Designing a minibinder against universal stress protein C

The binder covers a mostly helical surface of universal stress protein C from Enterobacteriaceae, where methionine, leucine and valine side chains lie beside acidic ones, bordered by loops. All structures and effects on binding here are computed, and none is measured.

Target sequence: MSYTHILVAVAVTPESHQLLAKAVSIARPIQAKISLITLASDPELYNQFAAPMMEDLRAVMHEETKNFLEMLGKKADYPIEQTFITYGELSPHIIDVCRKHHVDLVICGNHNHSFFSRASCSAKKCR

Starting binder, 86 residues: SYKMTIKIYNYPDGKIIEVEAPDDDDGDDENKKKLTIVLLTTPTTITVTITLIQGKKVSIIIFEVPAAMIEFIERVAERLVERIFQ

Computed backbone of the complex, before any changes:
Amino acid sequence: MSYTHILVAVAVTPESHQLLAKAVSIARPIQAKISLITLASDPELYNQFAAPMMEDLRAVMHEETKNFLEMLGKKADYPIEQTFITYGELSPHIIDVCRKHHVDLVICGNHNHSFFSRASCSAKKCR
Amino acid sequence: SYKMTIKIYNYPDGKIIEVEAPDDDDGDDENKKKLTIVLLTTPTTITVTITLIQGKKVSIIIFEVPAAMIEFIERVAERLVERIFQ
């Protein structure tokens, strides 16, 4: 059994370092590529009014998400093929990335929600 | 410093960041900016309230993130201050 491209779904939290380290331990012996995907926070989803600073807030949150993923990859000591920052719902974006970038394994972490905290994602769930 | 005052209040379940810029000498109060960022934490969530007062205009953004994102949201707050008061 050999995977060629592993997609790791990470949250912007410290626990993602451990998740990525586990993914690297799988990828390194088989020389699989690793890509990252995250669902970024979107403050517009919670607000009814156009605030003058909403664009600034959204831009800052996007930039800090990029910075987090960059540092996460640097500390992993393994090449990151590509990084995907998505909004809305994570599952459709994972499916799209799997098709377009030929991902054959998806790894998800425990999130602070009962549905996602049980997500031990396998290729079946993402295909 | 010469253009901006930052005050940070730390509480067990929260943080308040207040930022003010003084008015211009020749300006009126319409250009004065005050930004307040309130982080209120529970074991599971952080509620973020951002208030910008610019002259007589008041703008408010309220949203939530998971509590595990505390370091991320604190960096966001810092960067937002920099962007608004640059």

Each variant is made from the best design so far and compared with it. Edited residues always belong to the binder.

Does the Ile60→Val + Ile61→Lys variant gain or lose affinity for the target?

Prediction: It loses a great deal. Both positions lie in strand 5, where Ile60 only grazes the target but Ile61 rests against target Ala51, Met53, Met54 and Leu57. The variant cannot be placed reliably on the target. Burying a charge in that nonpolar patch is the likelier cause, though the edits are not separated.

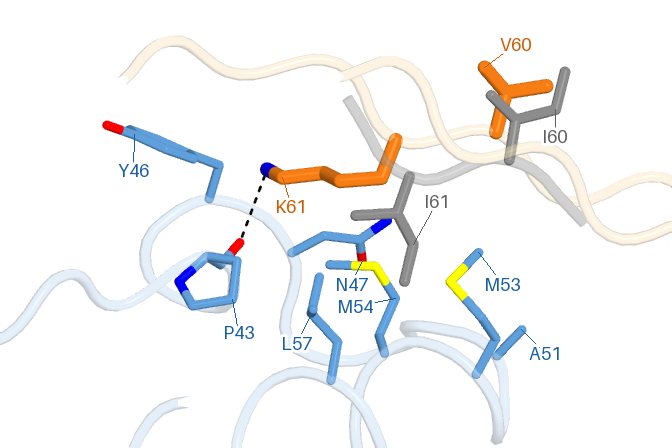
Ile60→Val + Ile61→Lys, with old side chains gray, new ones orange, and target residues including Met53, Met54 and Leu57 blue. Throughout, dashed lines are the polar contacts of just the one model drawn; some don't hold up in repeat predictions, and the text doesn't count them.

Is Thr44→Ser likely to hurt the interaction?

Prediction: No, it probably stays about the same. Neither side chain makes lasting contact with the target from this loop, so the lost methyl group seems unimportant. The edit is not kept.

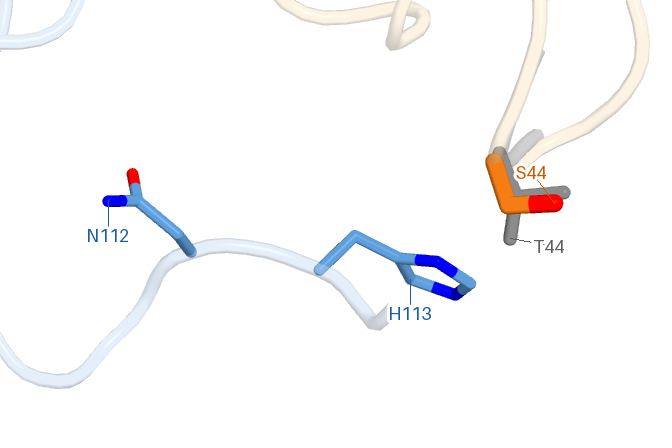
Thr44→Ser with target Asn112 and His113.

How would you characterise the effect of Ile61→Glu + Arg79→Val on binding?

Prediction: Very unfavourable. The edits remove the isoleucine from the nonpolar patch and, in helix 1, an arginine that touches target Val60 and forms a salt bridge with target Glu64. No dependable bound arrangement emerges. Both charges tried at position 61 accompany large losses, suggesting a need for hydrocarbon there, although each comes with another edit.

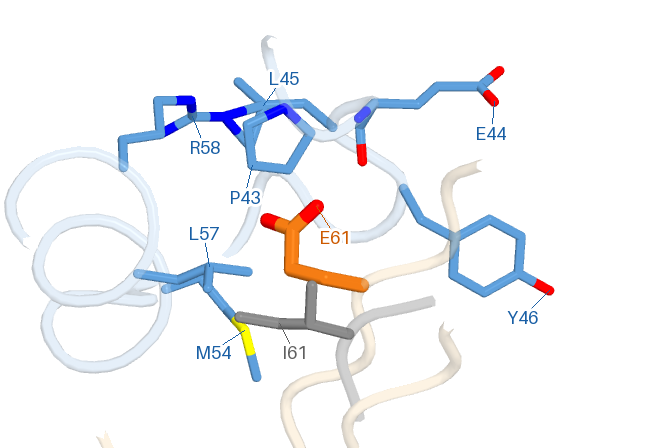
Ile61→Glu with target residues including Tyr46, Met54 and Leu57.

What is the net effect on binding of Phe72→Ile + Leu80→Met?

Prediction: A net loss. In helix 1, Phe72 lies against target Val12, Met61 and Glu64, whereas isoleucine meets Val12 and Phe68. Met80 retains leucine's contacts with target Asp56 and Leu57 and adds Val60. A backbone hydrogen bond from binder Ile62 to target Asn47 also disappears, so either edit may be shifting the fit.

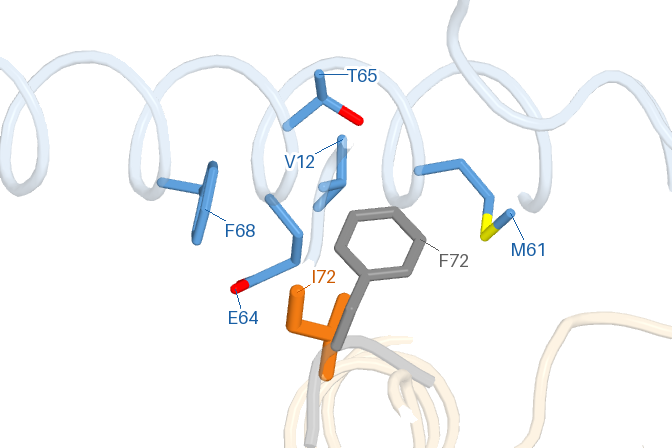
Phe72→Ile with target residues including Val12, Met61, Glu64 and Phe68.

Would Ile62→Thr + Ala68→Leu make the binder hold the target any differently?

Prediction: Essentially no differently. Position 62 in strand 5 gives up its backbone bond to target Asn47, while the loop leucine keeps alanine's contact with target Thr13 and reaches Glu15. These changes may cancel, or both be minor. The starting design remains the best so far.

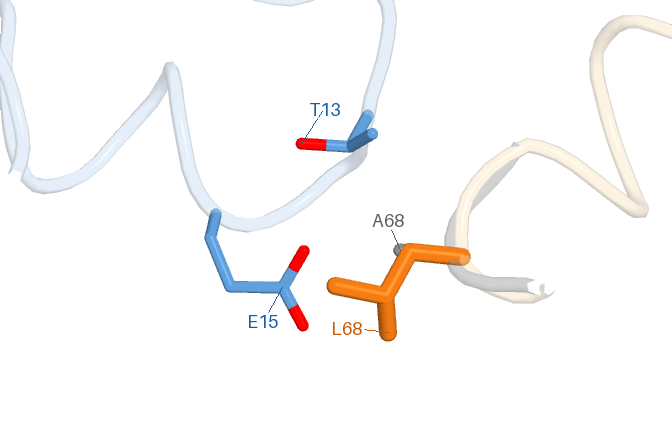
Ala68→Leu with target Thr13 and Glu15.

Does Ile73→Met raise or lower affinity?

Prediction: It raises it. Ile73 in helix 1 has no persistent target contact, and methionine just brushes target Met61. So light a touch hardly explains the gain, though a flexible, unbranched chain may help the helix settle. The edit is carried forward.

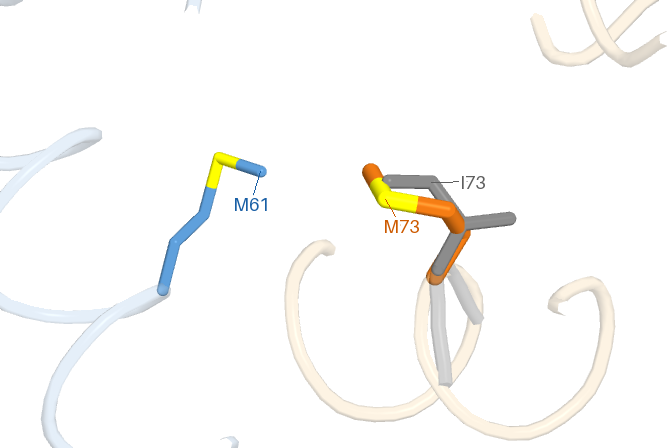
Ile73→Met with target Met61.

Should we expect Glu71→Arg + Leu80→Ile to harm the interaction?

Prediction: Yes, severely. In helix 1, position 71 loses only a glancing contact with target Pro14. Position 80 keeps target Asp56 but loses Leu57, and binder Ser59 parts from target Met53. Isoleucine branches close to the backbone and may fit poorly here, but the charge reversal could contribute too.

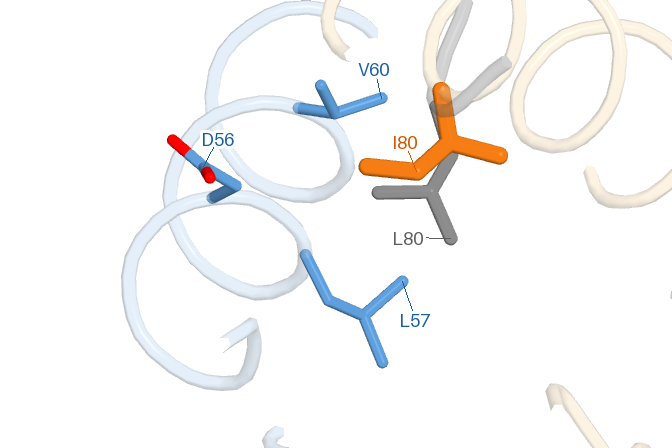
Leu80→Ile with target Asp56, Leu57 and Val60.

How does Phe63→Tyr + Arg75→Lys affect binding?

Prediction: Unfavourably; binding suffers. In strand 5, tyrosine meets the same target residues as phenylalanine: Pro43, Tyr46, Leu57 and Met61. In helix 1, the shorter lysine scarcely reaches target Glu64, with which arginine forms a salt bridge. The lost bridge or a hydroxyl in nonpolar surroundings could be responsible.

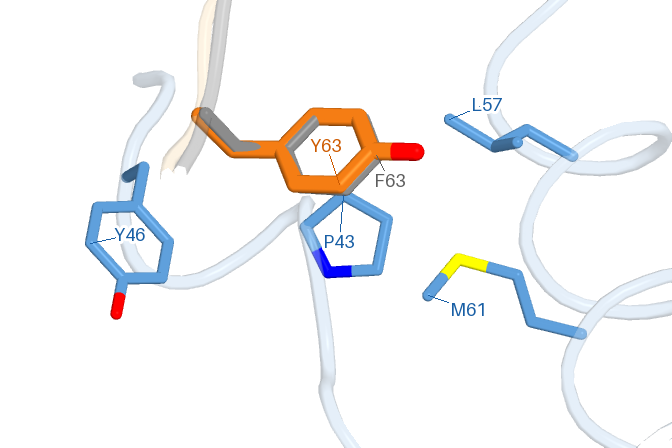
Phe63→Tyr with target Pro43, Tyr46, Leu57 and Met61.

On balance, what does Ile50→Trp do to binding?

Prediction: It brings a net loss. From strand 4, both side chains touch target Met53 and Leu57, but the neighbouring strand loses contact with target Ala51 and Pro52, and a backbone hydrogen bond to target Tyr46 goes. The bulky ring may wedge the surfaces apart.

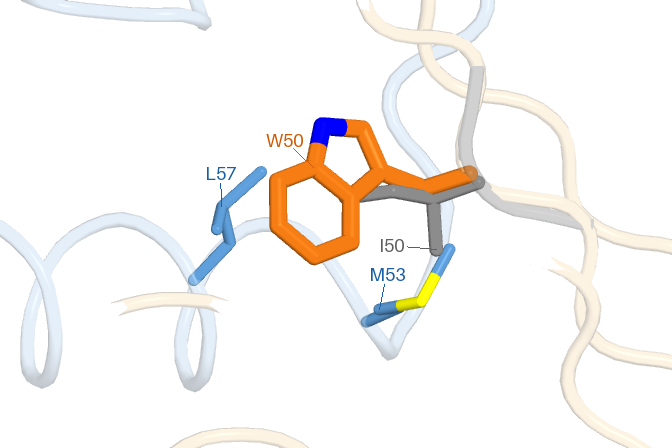
Ile50→Trp with target Met53 and Leu57.

Would the Ser59→Val variant bind any differently from the best design so far?

Prediction: Yes, far more weakly. Ser59 in strand 5 sits against target Pro52 and Met53; valine keeps both and adds Ala51. The contacts do not explain the loss. Perhaps this spot needs a small or polar side chain.

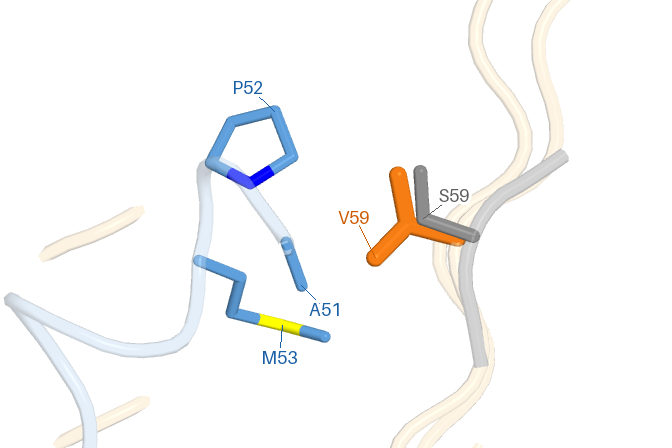
Ser59→Val with target Ala51, Pro52 and Met53.

Is affinity gained or lost with Arg79→Ser?

Prediction: It is lost. In the best design so far, Arg79 forms salt bridges with target Glu63 and Glu64. Serine still touches target Val60 and hydrogen bonds to Glu64, but those bridges vanish, as does the one from binder Arg75. A neutral hydrogen bond seems a poor substitute for charge pairing here.

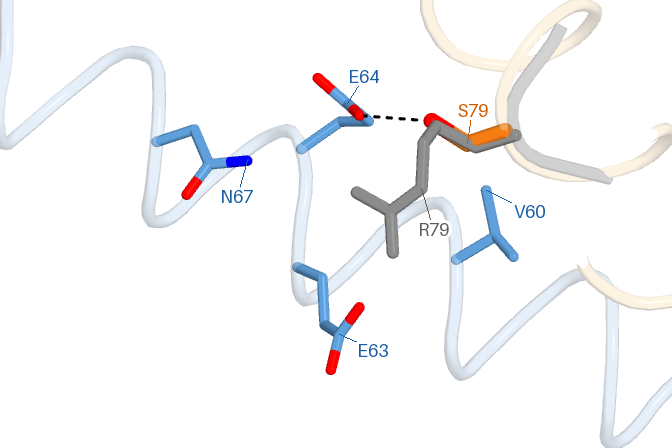
Arg79→Ser with target Val60, Glu63, Glu64 and Asn67.

Could you say whether Phe72→Ser is likely to hurt the interaction?

Prediction: Yes, it likely does. The ring spans target Val12, Met61, Glu64 and Thr65, while serine reaches only Glu64, forming a hydrogen bond. Together with the earlier isoleucine variant, this suggests that the site suits a broad aromatic surface.

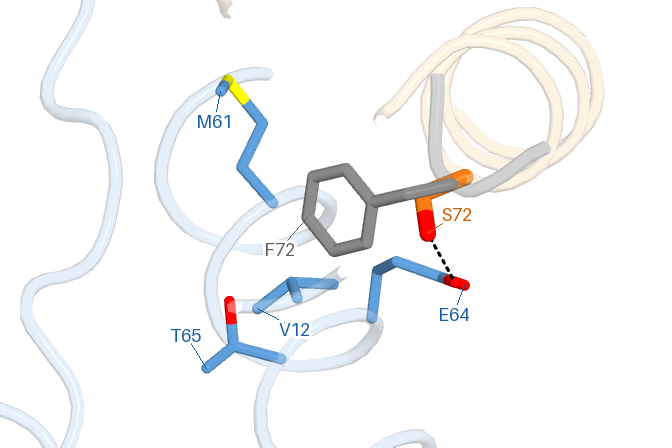
Phe72→Ser with target Val12, Met61, Glu64 and Thr65.

How would you describe the effect of Phe63→His + Arg83→Tyr?

Prediction: Unfavourable for binding. Histidine gains a hydrogen bond to target Ser41 but loses Tyr46 and Leu57. In helix 1, Tyr83 stays against target Asp56 and Val60 without arginine's salt bridges to Asp56 and Glu63. Reduced nonpolar packing, the missing charge, or both may matter.

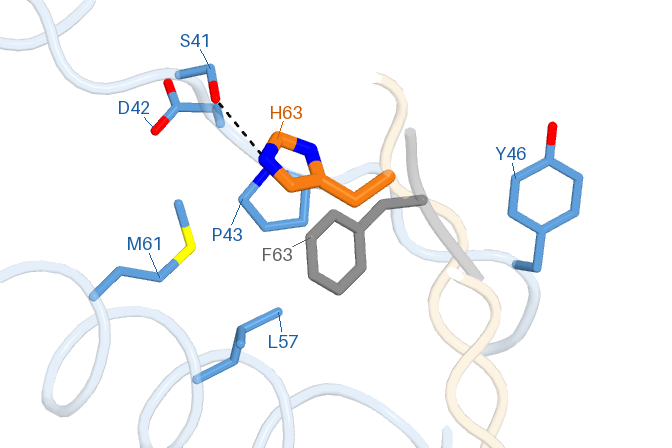
Phe63→His with target residues including Ser41, Tyr46 and Leu57.

What is the overall result of Leu52→Pro + Arg79→Asn?

Prediction: A net loss in binding. Position 52 in strand 4 still touches target Met53, but binder Ile50, Ser59 and Ile61 lose that methionine as binder Leu35 and Ile84 pick it up. Proline may distort the strand. Asn79 also trades salt bridges for a hydrogen bond to target Glu64, much as serine does, so either edit could be costly.

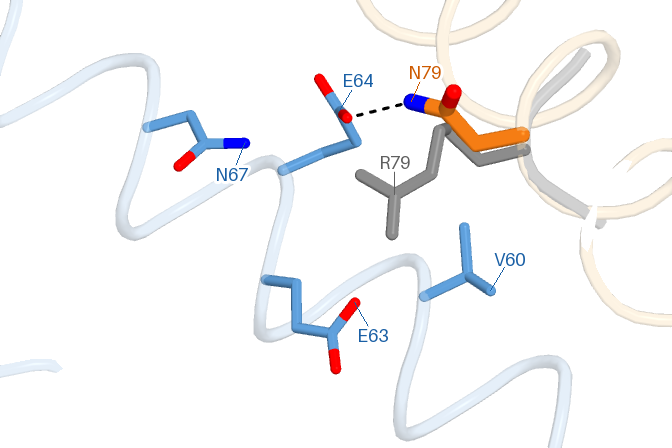
Arg79→Asn with target Val60, Glu63, Glu64 and Asn67.

Would Asp13→Asn + Met69→Glu change how tightly the binder holds on?

Prediction: Yes, it binds more strongly. Both positions are in loops. Position 13 has no regular target contact before or after, and Glu69 lies against target Val12 just as methionine does. Elsewhere, binder Ser59 loses target Met53 and binder Phe72 loses target Met61, so the contacts leave the gain unexplained. Both edits are carried forward.

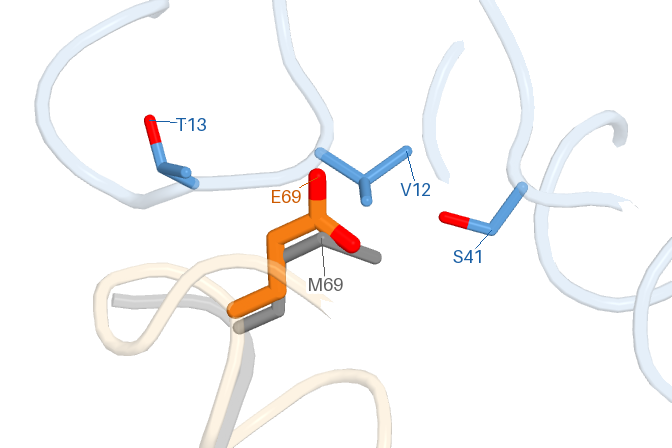
Met69→Glu with target Val12, Thr13 and Ser41.

Does the Thr49→Ile + Arg83→Lys variant gain or lose affinity?

Prediction: It gains affinity. Position 49 in strand 4 makes no sustained target contact either way. Lys83 stays against target Asp56 and Val60 but lacks arginine's salt bridge to Asp56. Isoleucine may steady the strand, though neither edit can be credited alone. Both are kept.

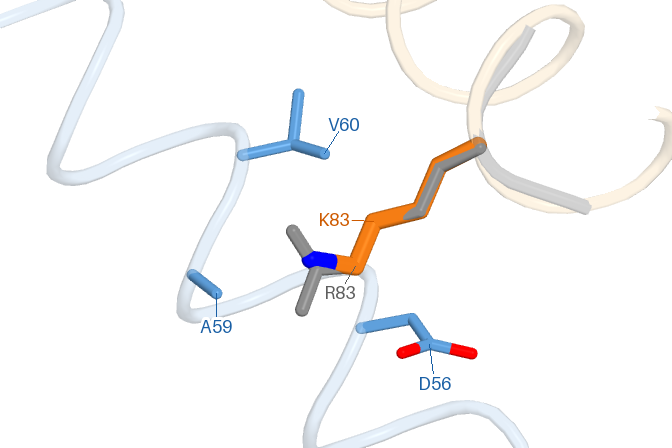
Arg83→Lys with target Asp56, Ala59 and Val60.

Is Leu35→Gly + Lys83→Leu likely to damage the interaction?

Prediction: Yes, it likely is. Glycine removes a faint contact between strand 3 and target Met53. Leu83 keeps target Asp56 but loses Val60, and binder Leu80 separates from target Asp56. Glycine may loosen the sheet, and leucine offers no positive charge to an acidic neighbourhood. Neither edit is kept.

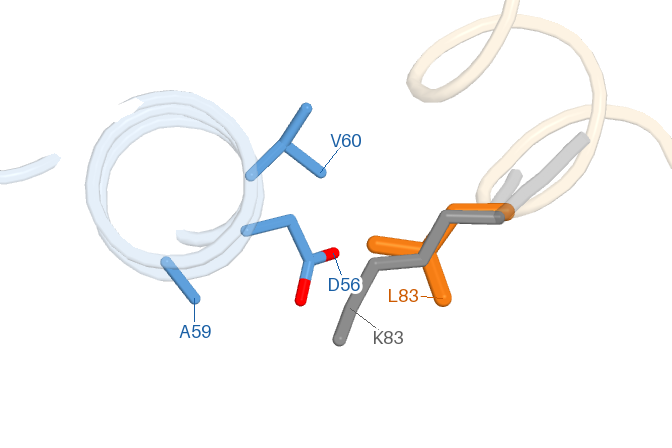
Lys83→Leu with target Asp56, Ala59 and Val60.

The best design overall carries Asp13→Asn + Thr49→Ile + Met69→Glu + Ile73→Met + Arg83→Lys. It is predicted to bind far better than the start, with a confidently modelled interface.

Final sequence: SYKMTIKIYNYPNGKIIEVEAPDDDDGDDENKKKLTIVLLTTPTTITVIITLIQGKKVSIIIFEVPAAEIEFMERVAERLVEKIFQ

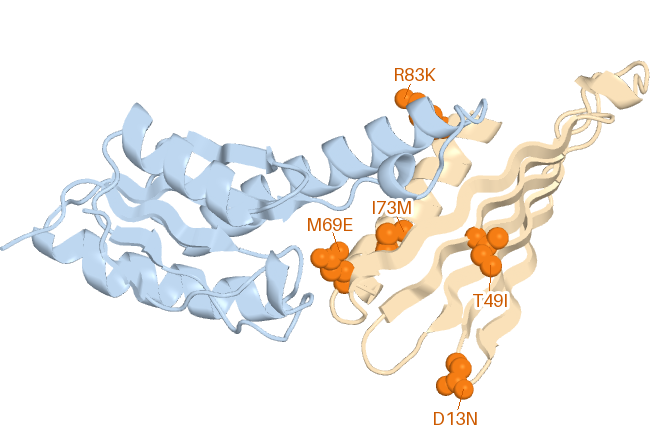
The final complex, with the target pale blue, the binder pale orange, and side chains that differ from the start as orange spheres.

What, then, does this target want from a binder? The predictions favour a closely fitted nonpolar centre. Binder Ile50, Leu52, Ile61, Leu80 and Ile84 cover the patch around target Met53 and Leu57, and binder Val76 meets target Val60 and Met61. Phenylalanine appears to suit binder position 63, against target Pro43 and Tyr46, and position 72, against target Val12.

Along the acidic edge, they favour binder arginines at 75 and 79, paired with target Glu64, and a long, positive side chain at 83 near target Asp56. They also favour keeping binder Ser59 and Met73, the latter being the only edit predicted to help when made alone.

They argue against charge at binder position 61, tryptophan at 50, valine at 59, and short neutral replacements at 72 or 79. Isoleucine at 80 and proline or glycine in the strands also look risky, though these appear only in paired edits. An added contact or hydrogen bond is not by itself a sign of better predicted binding.